User: The target is a bacterial AsnC/Lrp transcription regulator ligand-binding domain protein: MTKGYLLIKLVPGLEGEALSQIRATQGVVDVTLVFGQWDAIAVAEAKTLFELTKIVVGEIRGVQGVQDTTTLLEAEL
The starting antibody Fv is: VH: QVQLQESGPGLVKPSQTLSLTCSFSGFSSITDILALGWIRQPSGKGLEWLAHIFYNDEIYYNPSLKSRLTISKDTSKNQVSLKITSVTAADTAVYFCAHDSLDSSEGSYWGQGTLVTVSS VL: DIQMTQSTSSLSASVGDRVTITCRASQSIRKSLNWYQQKPGKAVKLLIYYASFLQSGVPSRFSGSGSGTDYTLTISSLQQEDFATYFCQQDYDYSLTFGQGTKLEIK

A model of the two together, with the target as the first chain:
Amino acid sequence: MTKGYLLIKLVPGLEGEALSQIRATQGVVDVTLVFGQWDAIAVAEAKTLFELTKIVVGEIRGVQGVQDTTTLLEAEL
Amino acid sequence: QVQLQESGPGLVKPSQTLSLTCSFSGFSSITDILALGWIRQPSGKGLEWLAHIFYNDEIYYNPSLKSRLTISKDTSKNQVSLKITSVTAADTAVYFCAHDSLDSSEGSYWGQGTLVTVSS
Amino acid sequence: DIQMTQSTSSLSASVGDRVTITCRASQSIRKSLNWYQQKPGKAVKLLIYYASFLQSGVPSRFSGSGSGTDYTLTISSLQQEDFATYFCQQDYDYSLTFGQGTKLEIK
């Protein structure tokens, strides 16, 4: 399994709808609202990086109310 | 901004191995260069994907060419290489390097391409 | 392999026209479709990824739509610099196949 941590910037006023859809996305295992430069952190899992990119690019970025994303990939040390 | 530069031999004789190198720079994180790959285009024809290598060493080859292809990376030199064995005239093409990113601000870019001619 | 078909190989239009280029997949690809622009002597440029998302730096006159097997690239008001060949490409599976291309000629 490959894990990614998505830092998400949300459009003000659309946070609730966006978070609901992000939580419902297949492969997303957790979503947490945060304070700071980013508005939410999502955890996504997939069998391969190829599949993980589909979740990030194809599903999460397409959610209405998602303004920007940056992905941190789990390291193996 | 990620920058890509292909380097190749220009001319290769039939039955030899074609070696290509893609040098990349200008990335700020590993997710800007999540995957690097090779695409080729014979003169006046369409695009054909060859291979991708992900930063975690996941490798995918075009199934019709898989037995002749080897993709590898050298992170110390910021390079990705492709080898094509047993070349024929059908392997004459412009060869492009391209990258993928996970960040919405970085996107995906292609190099300018390098022409390789297979001729005796 | 998933076959990608661009039924129109060549298309002529005038500056200011609305242009639509179509692409069909041999099976559903769930919007895993990219559009590329190629001009002679220039690097190939990604325009649209995941059927409808605009690549950074691409003019807003470009848009993509579609789902399932049928996809379109639209140029809302054609400019002289839009003379190029346009390719669709699926990345739904690892075969990563391209359409044959549609050459856009400007009158």
Where do they meet?

Advisor: Mostly along a helical stretch of the target. The heavy chain (HC) surrounds target L49 and reaches L73 on a strand, the light chain (LC) meets target K54, V57, G58, R61 and G62, and both enclose target F50. Numbering runs sequentially along each chain. The structures, and whether a change strengthens, weakens or maintains binding, are computed rather than measured.

User: What happens with HC L34F, D103S and S105M?

Advisor: This candidate is a comparable predicted binder, so the starting design remains the reference. In CDR-H1, F34 keeps leucine's contact with target L49 but loses T53. In CDR-H3, S103 only grazes target T70, where aspartate rested, while M105 gains target R61. The gains and losses may cancel.

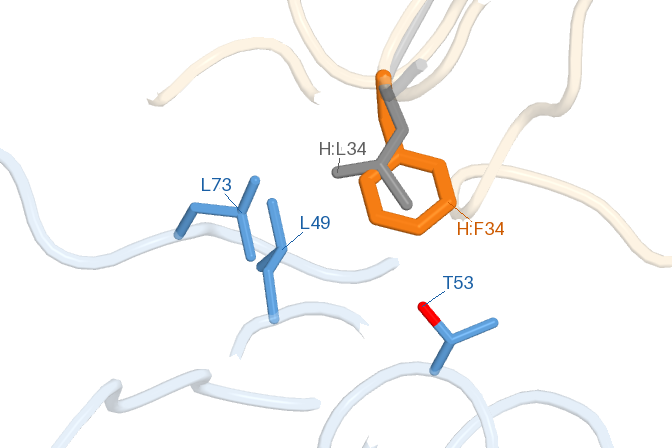
HC L34F, with the old side chain gray, the new one orange, and target L49, T53 and L73 blue. These views use one predicted model apiece and draw its polar contacts as dashes; only those that persist from model to model count as bonds in the text.

User: And HC F54Q with LC S32R?

Advisor: That gives a poorer predicted binder. HC F54 in CDR-H2 lies against target L49 and F50, while LC S32 in CDR-L1 brushes target K54. The candidate cannot be placed reliably, but glutamine plausibly suits that greasy patch badly, and arginine may repel the lysine.

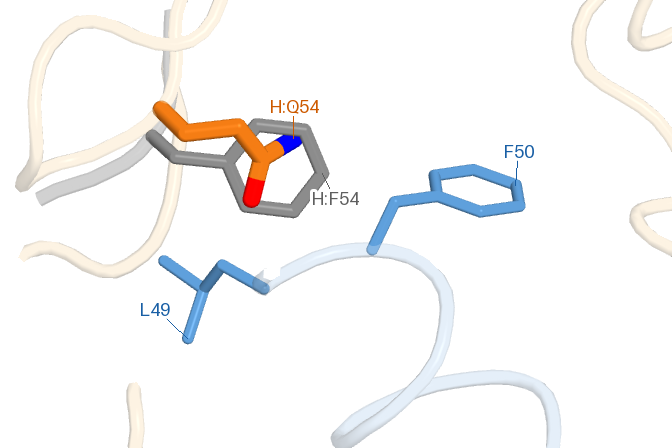
HC F54Q beside target L49 and F50.

User: What about HC E58F with LC Y49L and Y94F?

Advisor: It is a far poorer predicted binder. In the reference, HC E58 hydrogen-bonds to the backbone of target L49, while LC Y49 and Y94 touch target V57 and F50, respectively. The new contacts are uncertain, though a phenylalanine side chain cannot supply that hydrogen bond.

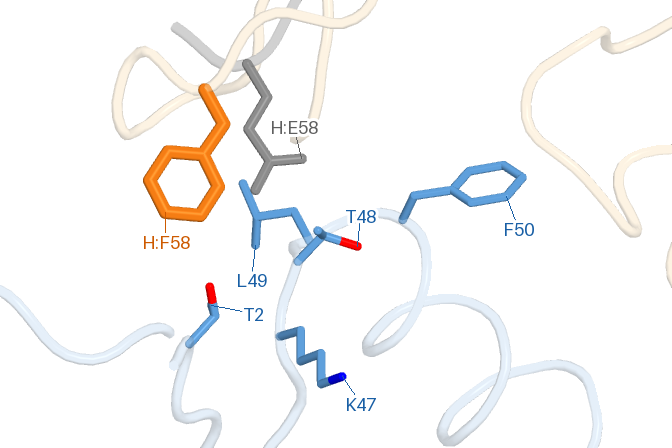
HC E58F near target T48, L49 and F50.

User: How do HC Y55F and LC Y94Q fare?

Advisor: They make a better predicted binder, which becomes the reference. HC F55 still covers target L49 and L73, and LC Q94 in CDR-L3 still meets target F50. New hydrogen bonds link HC E58 to the target F50 backbone and LC S32 to target K54. Shedding a hydroxyl beside two leucines may help, but neither change is tested alone.

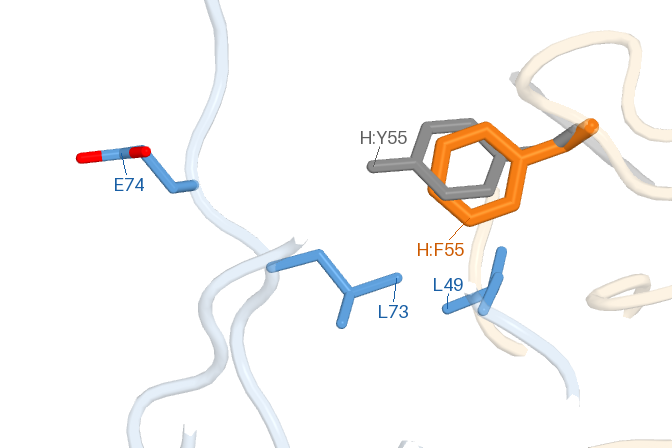
HC Y55F with target L49, L73 and E74.

User: What of HC F55Y and S104R with LC Y92P?

Advisor: The result is a poorer predicted binder. HC Y55 touches the same leucines. HC S104 hydrogen-bonds to target R61 in this reference, whereas arginine lands near target K54, probably an unfavorable meeting of positive charges. LC P92 loses the tyrosine's faint contact with that lysine.

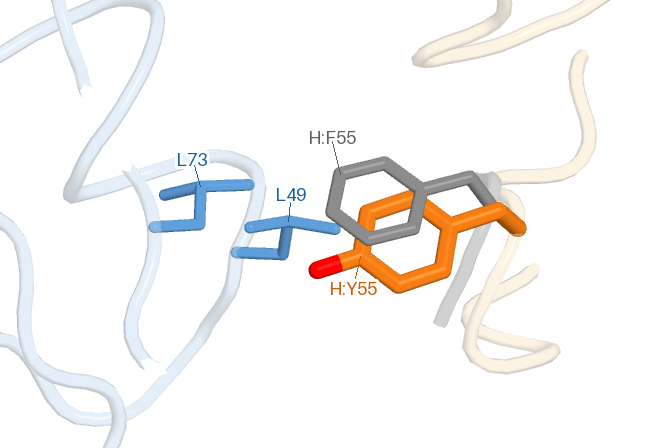
HC F55Y against target L49 and L73.

User: And HC S104D with LC Y92T?

Advisor: This is about as good a predicted binder, and the reference stays. HC D104 turns the hydrogen bond with target R61 into a salt bridge, but nearby target D68 may repel it enough to offset that. LC T92, like tyrosine, only skims target F50 and K54.

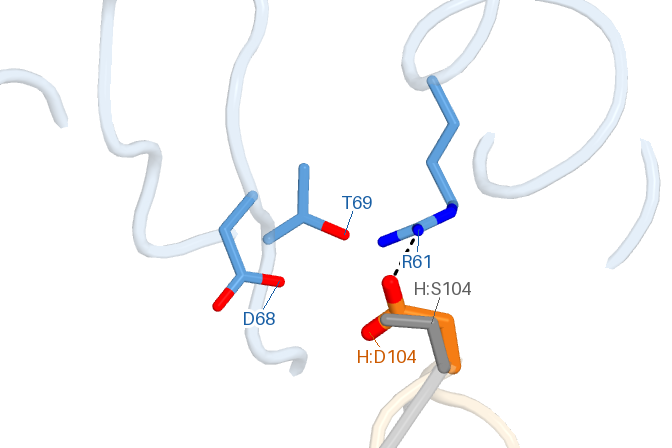
HC S104D among target R61, D68 and T69.

User: What do HC T31N and S104I do?

Advisor: They yield a poorer predicted binder. HC N31 gives up threonine's contact with target L73, and the I104 side chain cannot hydrogen-bond to target R61. LC Y49 picks up a bond to that arginine but leaves target V57.

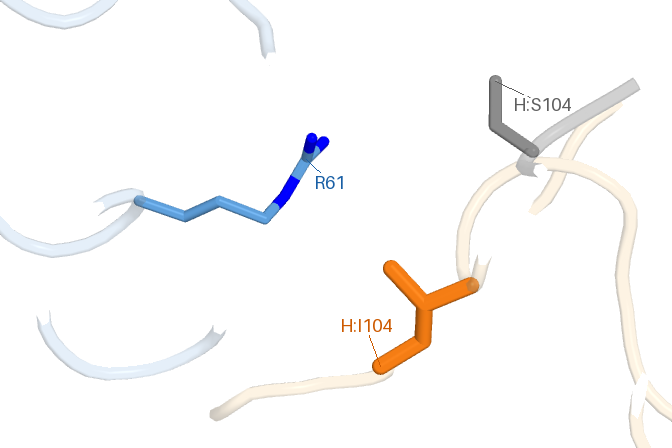
HC S104I near target R61, with the old binder laid onto the new pose.

User: How about HC F54L and LC Y49V?

Advisor: The candidate is a poorer predicted binder. HC L54 still reaches target L49 and F50, but LC V49, a framework residue, no longer reaches target V57. Both changes replace a ring with something smaller, which may fill the interface less well.

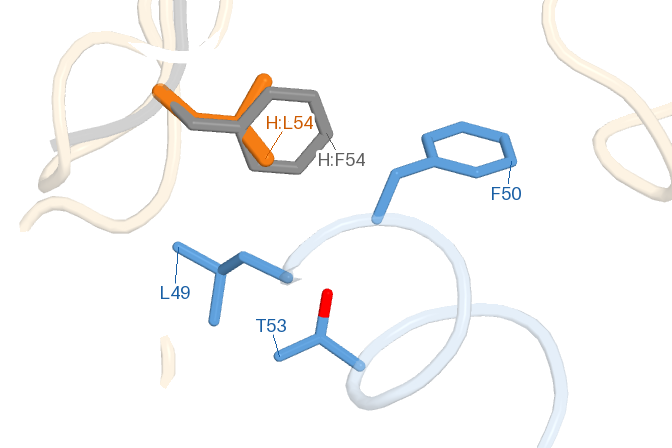
HC F54L with target L49, F50 and T53.

User: And HC L34K with F54I?

Advisor: A far poorer predicted binder results, with no dependable placement. In the reference, both residues touch target L49, with HC L34 also on target T53 and HC F54 on target F50. Burying a charge there is probably costly, and branched isoleucine may substitute badly for a flat ring.

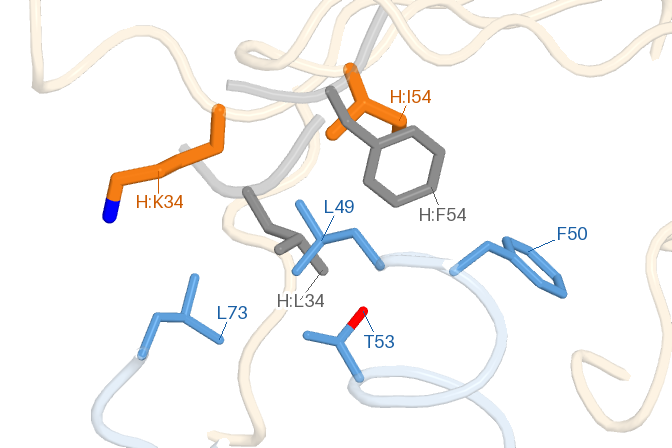
HC F54I and L34K near target L49, F50, T53 and L73.

User: What comes of HC F55P and E58M?

Advisor: This pair makes a far poorer predicted binder, whose position on the target is unclear. Proline removes the ring covering target L49 and L73 and may distort CDR-H2. Methionine cannot reproduce glutamate's hydrogen bonds to the target backbone at L49 and F50.

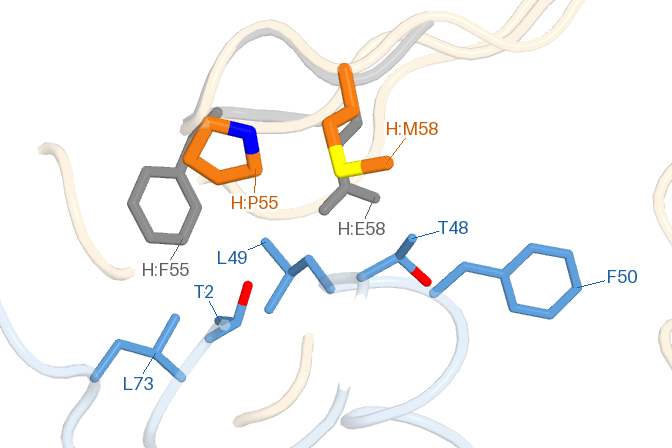
HC E58M and F55P near target T48, L49, F50 and L73, with the candidate laid onto the reference pose.

User: What about HC L34A, F55L and N56I?

Advisor: Together they give a poorer predicted binder. HC I56 touches target L49 as asparagine did, but A34 and L55 both lose steady contact with the target. The smaller side chains seem to leave the patch around target L49 and L73 underfilled.

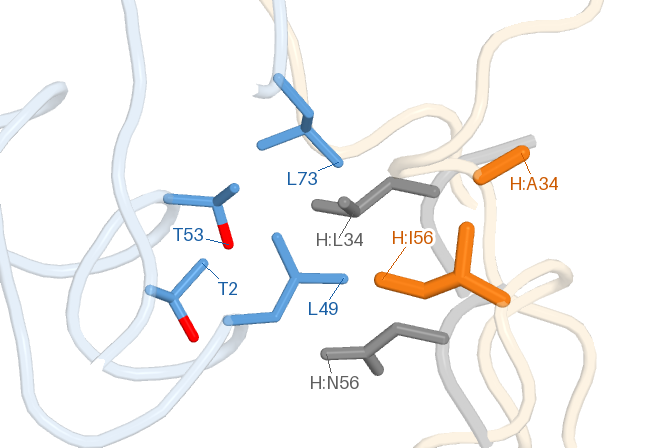
HC N56I and L34A with target T2, L49, T53 and L73.

User: And LC S32A, Y49D and Y92W?

Advisor: This candidate is a better predicted binder and takes over as the reference. LC D49 trades contact with target V57 for a salt bridge to R61. LC W92 rests on target I55, where tyrosine only grazed F50 and K54. LC A32 forfeits its hydrogen bond to target K54, which now pairs with HC D100. Charge matching and the larger ring plausibly outweigh the losses, though their shares cannot be separated.

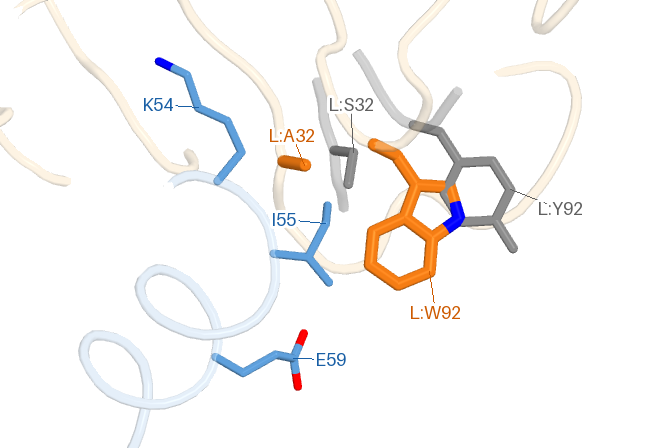
LC Y92W and S32A beside target K54, I55 and E59.

User: How do HC I30S, I59K and S104G compare?

Advisor: They produce a far poorer predicted binder. HC G104 loses the hydrogen bond to target R61, and LC Q94 comes off target F50. HC positions 30 and 59 have no lasting target contact before or after, so contacts hardly explain the size of the drop.

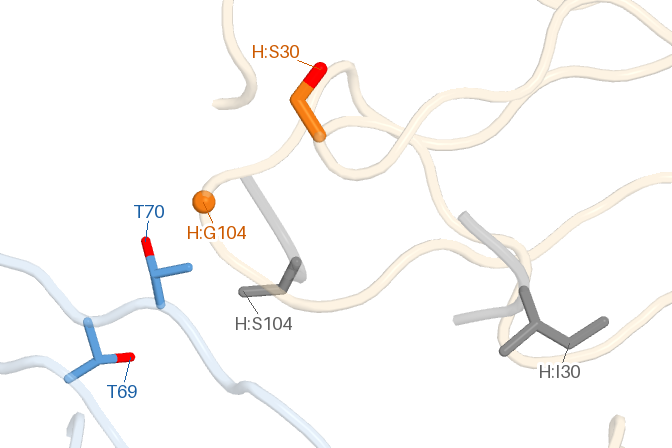
HC S104G and I30S with target T69 and T70, the old binder laid onto the new pose.

User: And HC I33L with S104G?

Advisor: That is a poorer predicted binder. Neither residue at HC 33 engages the target, while glycine again drops the bond to target R61. That loss, or a floppier CDR-H3, may contribute.

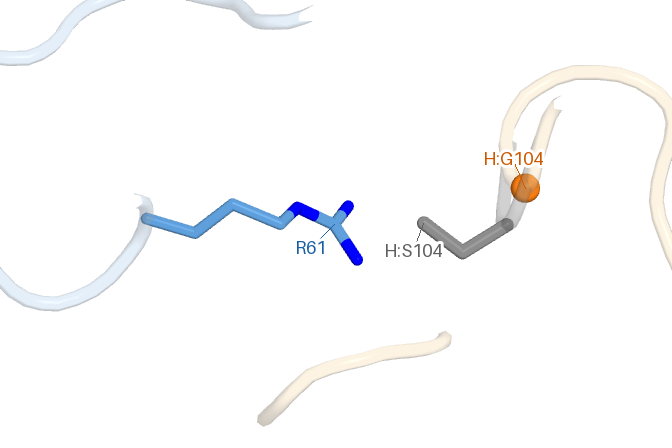
HC S104G near target R61.

User: What happens with HC I30S, D32S and I33L?

Advisor: The design becomes a far poorer predicted binder. None of these CDR-H1 positions holds the target before or after, so their contacts offer no explanation. LC D91 and L96 both leave target F50, suggesting that a reshaped loop may shift the whole fit.

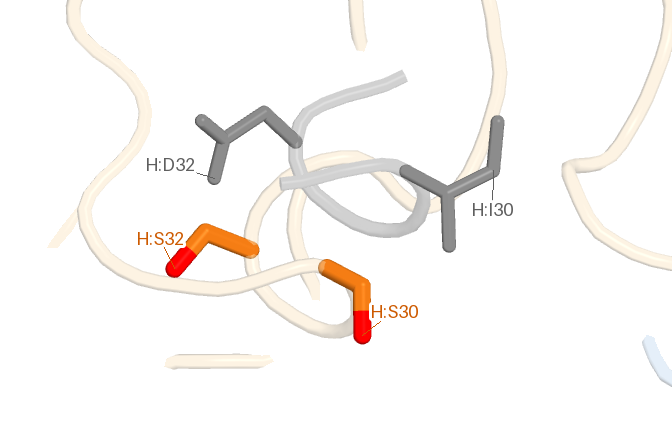
HC I30S and D32S, with no target residue close enough to draw.

User: What about HC D100F with LC Y50F and F53P?

Advisor: This is a far poorer predicted binder. HC F100 abolishes the salt bridge to target K54. In CDR-L2, LC F50 touches target V57, R61 and G62 but lacks the tyrosine's hydrogen bond to the G58 backbone, and LC P53 loses the ring's contact with target R61. Any of these could matter.

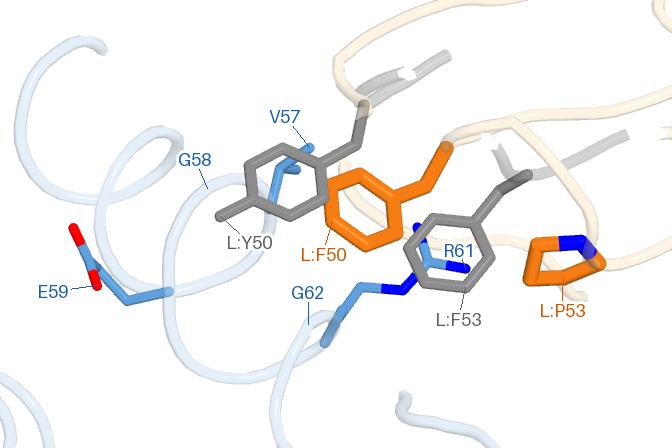
LC Y50F and F53P along target V57, G58, R61 and G62.

User: And HC I33L with LC D91L?

Advisor: They make a poorer predicted binder. LC D91 sits against target F50, whereas leucine only brushes target F50, K54 and I55, and LC Y50 loses its bond to target G58. HC L33 makes no steady contact, but an indirect effect remains possible.

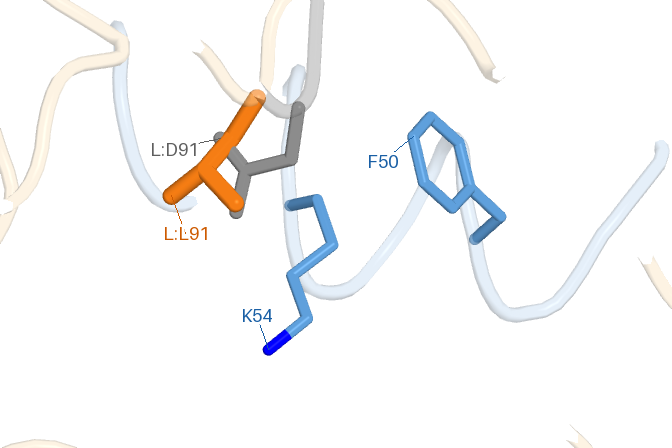
LC D91L beside target F50 and K54.

User: Which design is best overall?

Advisor: The one carrying HC Y55F and LC S32A, Y49D, Y92W and Y94Q. It is a far better predicted binder than the start, with moderate confidence in its modelled interface. Its sequence is: VH: QVQLQESGPGLVKPSQTLSLTCSFSGFSSITDILALGWIRQPSGKGLEWLAHIFFNDEIYYNPSLKSRLTISKDTSKNQVSLKITSVTAADTAVYFCAHDSLDSSEGSYWGQGTLVTVSS VL: DIQMTQSTSSLSASVGDRVTITCRASQSIRKALNWYQQKPGKAVKLLIDYASFLQSGVPSRFSGSGSGTDYTLTISSLQQEDFATYFCQQDWDQSLTFGQGTKLEIK

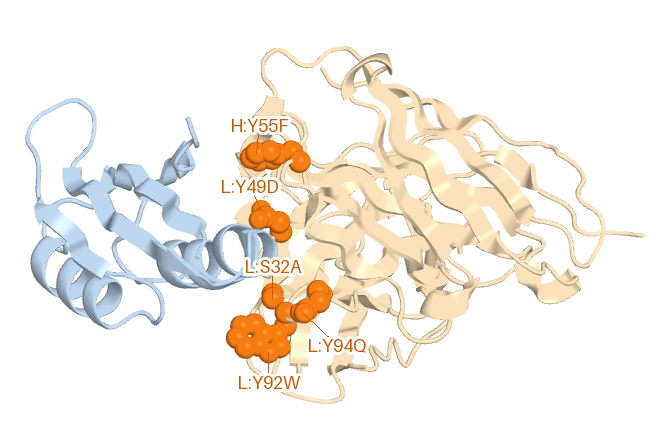
The final complex, with the target pale blue, the binder pale orange, and side chains that differ from the start as orange spheres.

User: What does this target want from a binder?

Advisor: The predictions favor substantial hydrophobic side chains over target L49, F50 and L73, supplied by HC L34, F54, F55, Y60 and L102, with HC E58 accepting hydrogen bonds from the target backbone. LC D91, Q94 and L96 complete the surround of target F50, and the large ring of LC W92 reaches target I55.

Around that core, they favor complementary charges: HC D100 for target K54, LC D49 for target R61 and LC R30 for target E59. Target R61 also takes a hydrogen bond with HC S104 and an aromatic neighbor in LC F53, while LC Y50 bonds to the target G58 backbone.

They disfavor shrinking or charging the hydrophobic core, adding positive charge near target K54, replacing contacting rings with proline, and altering HC 30 to 33, even where those residues do not touch the target. Because the changes come in groups, each single-position preference is an inference.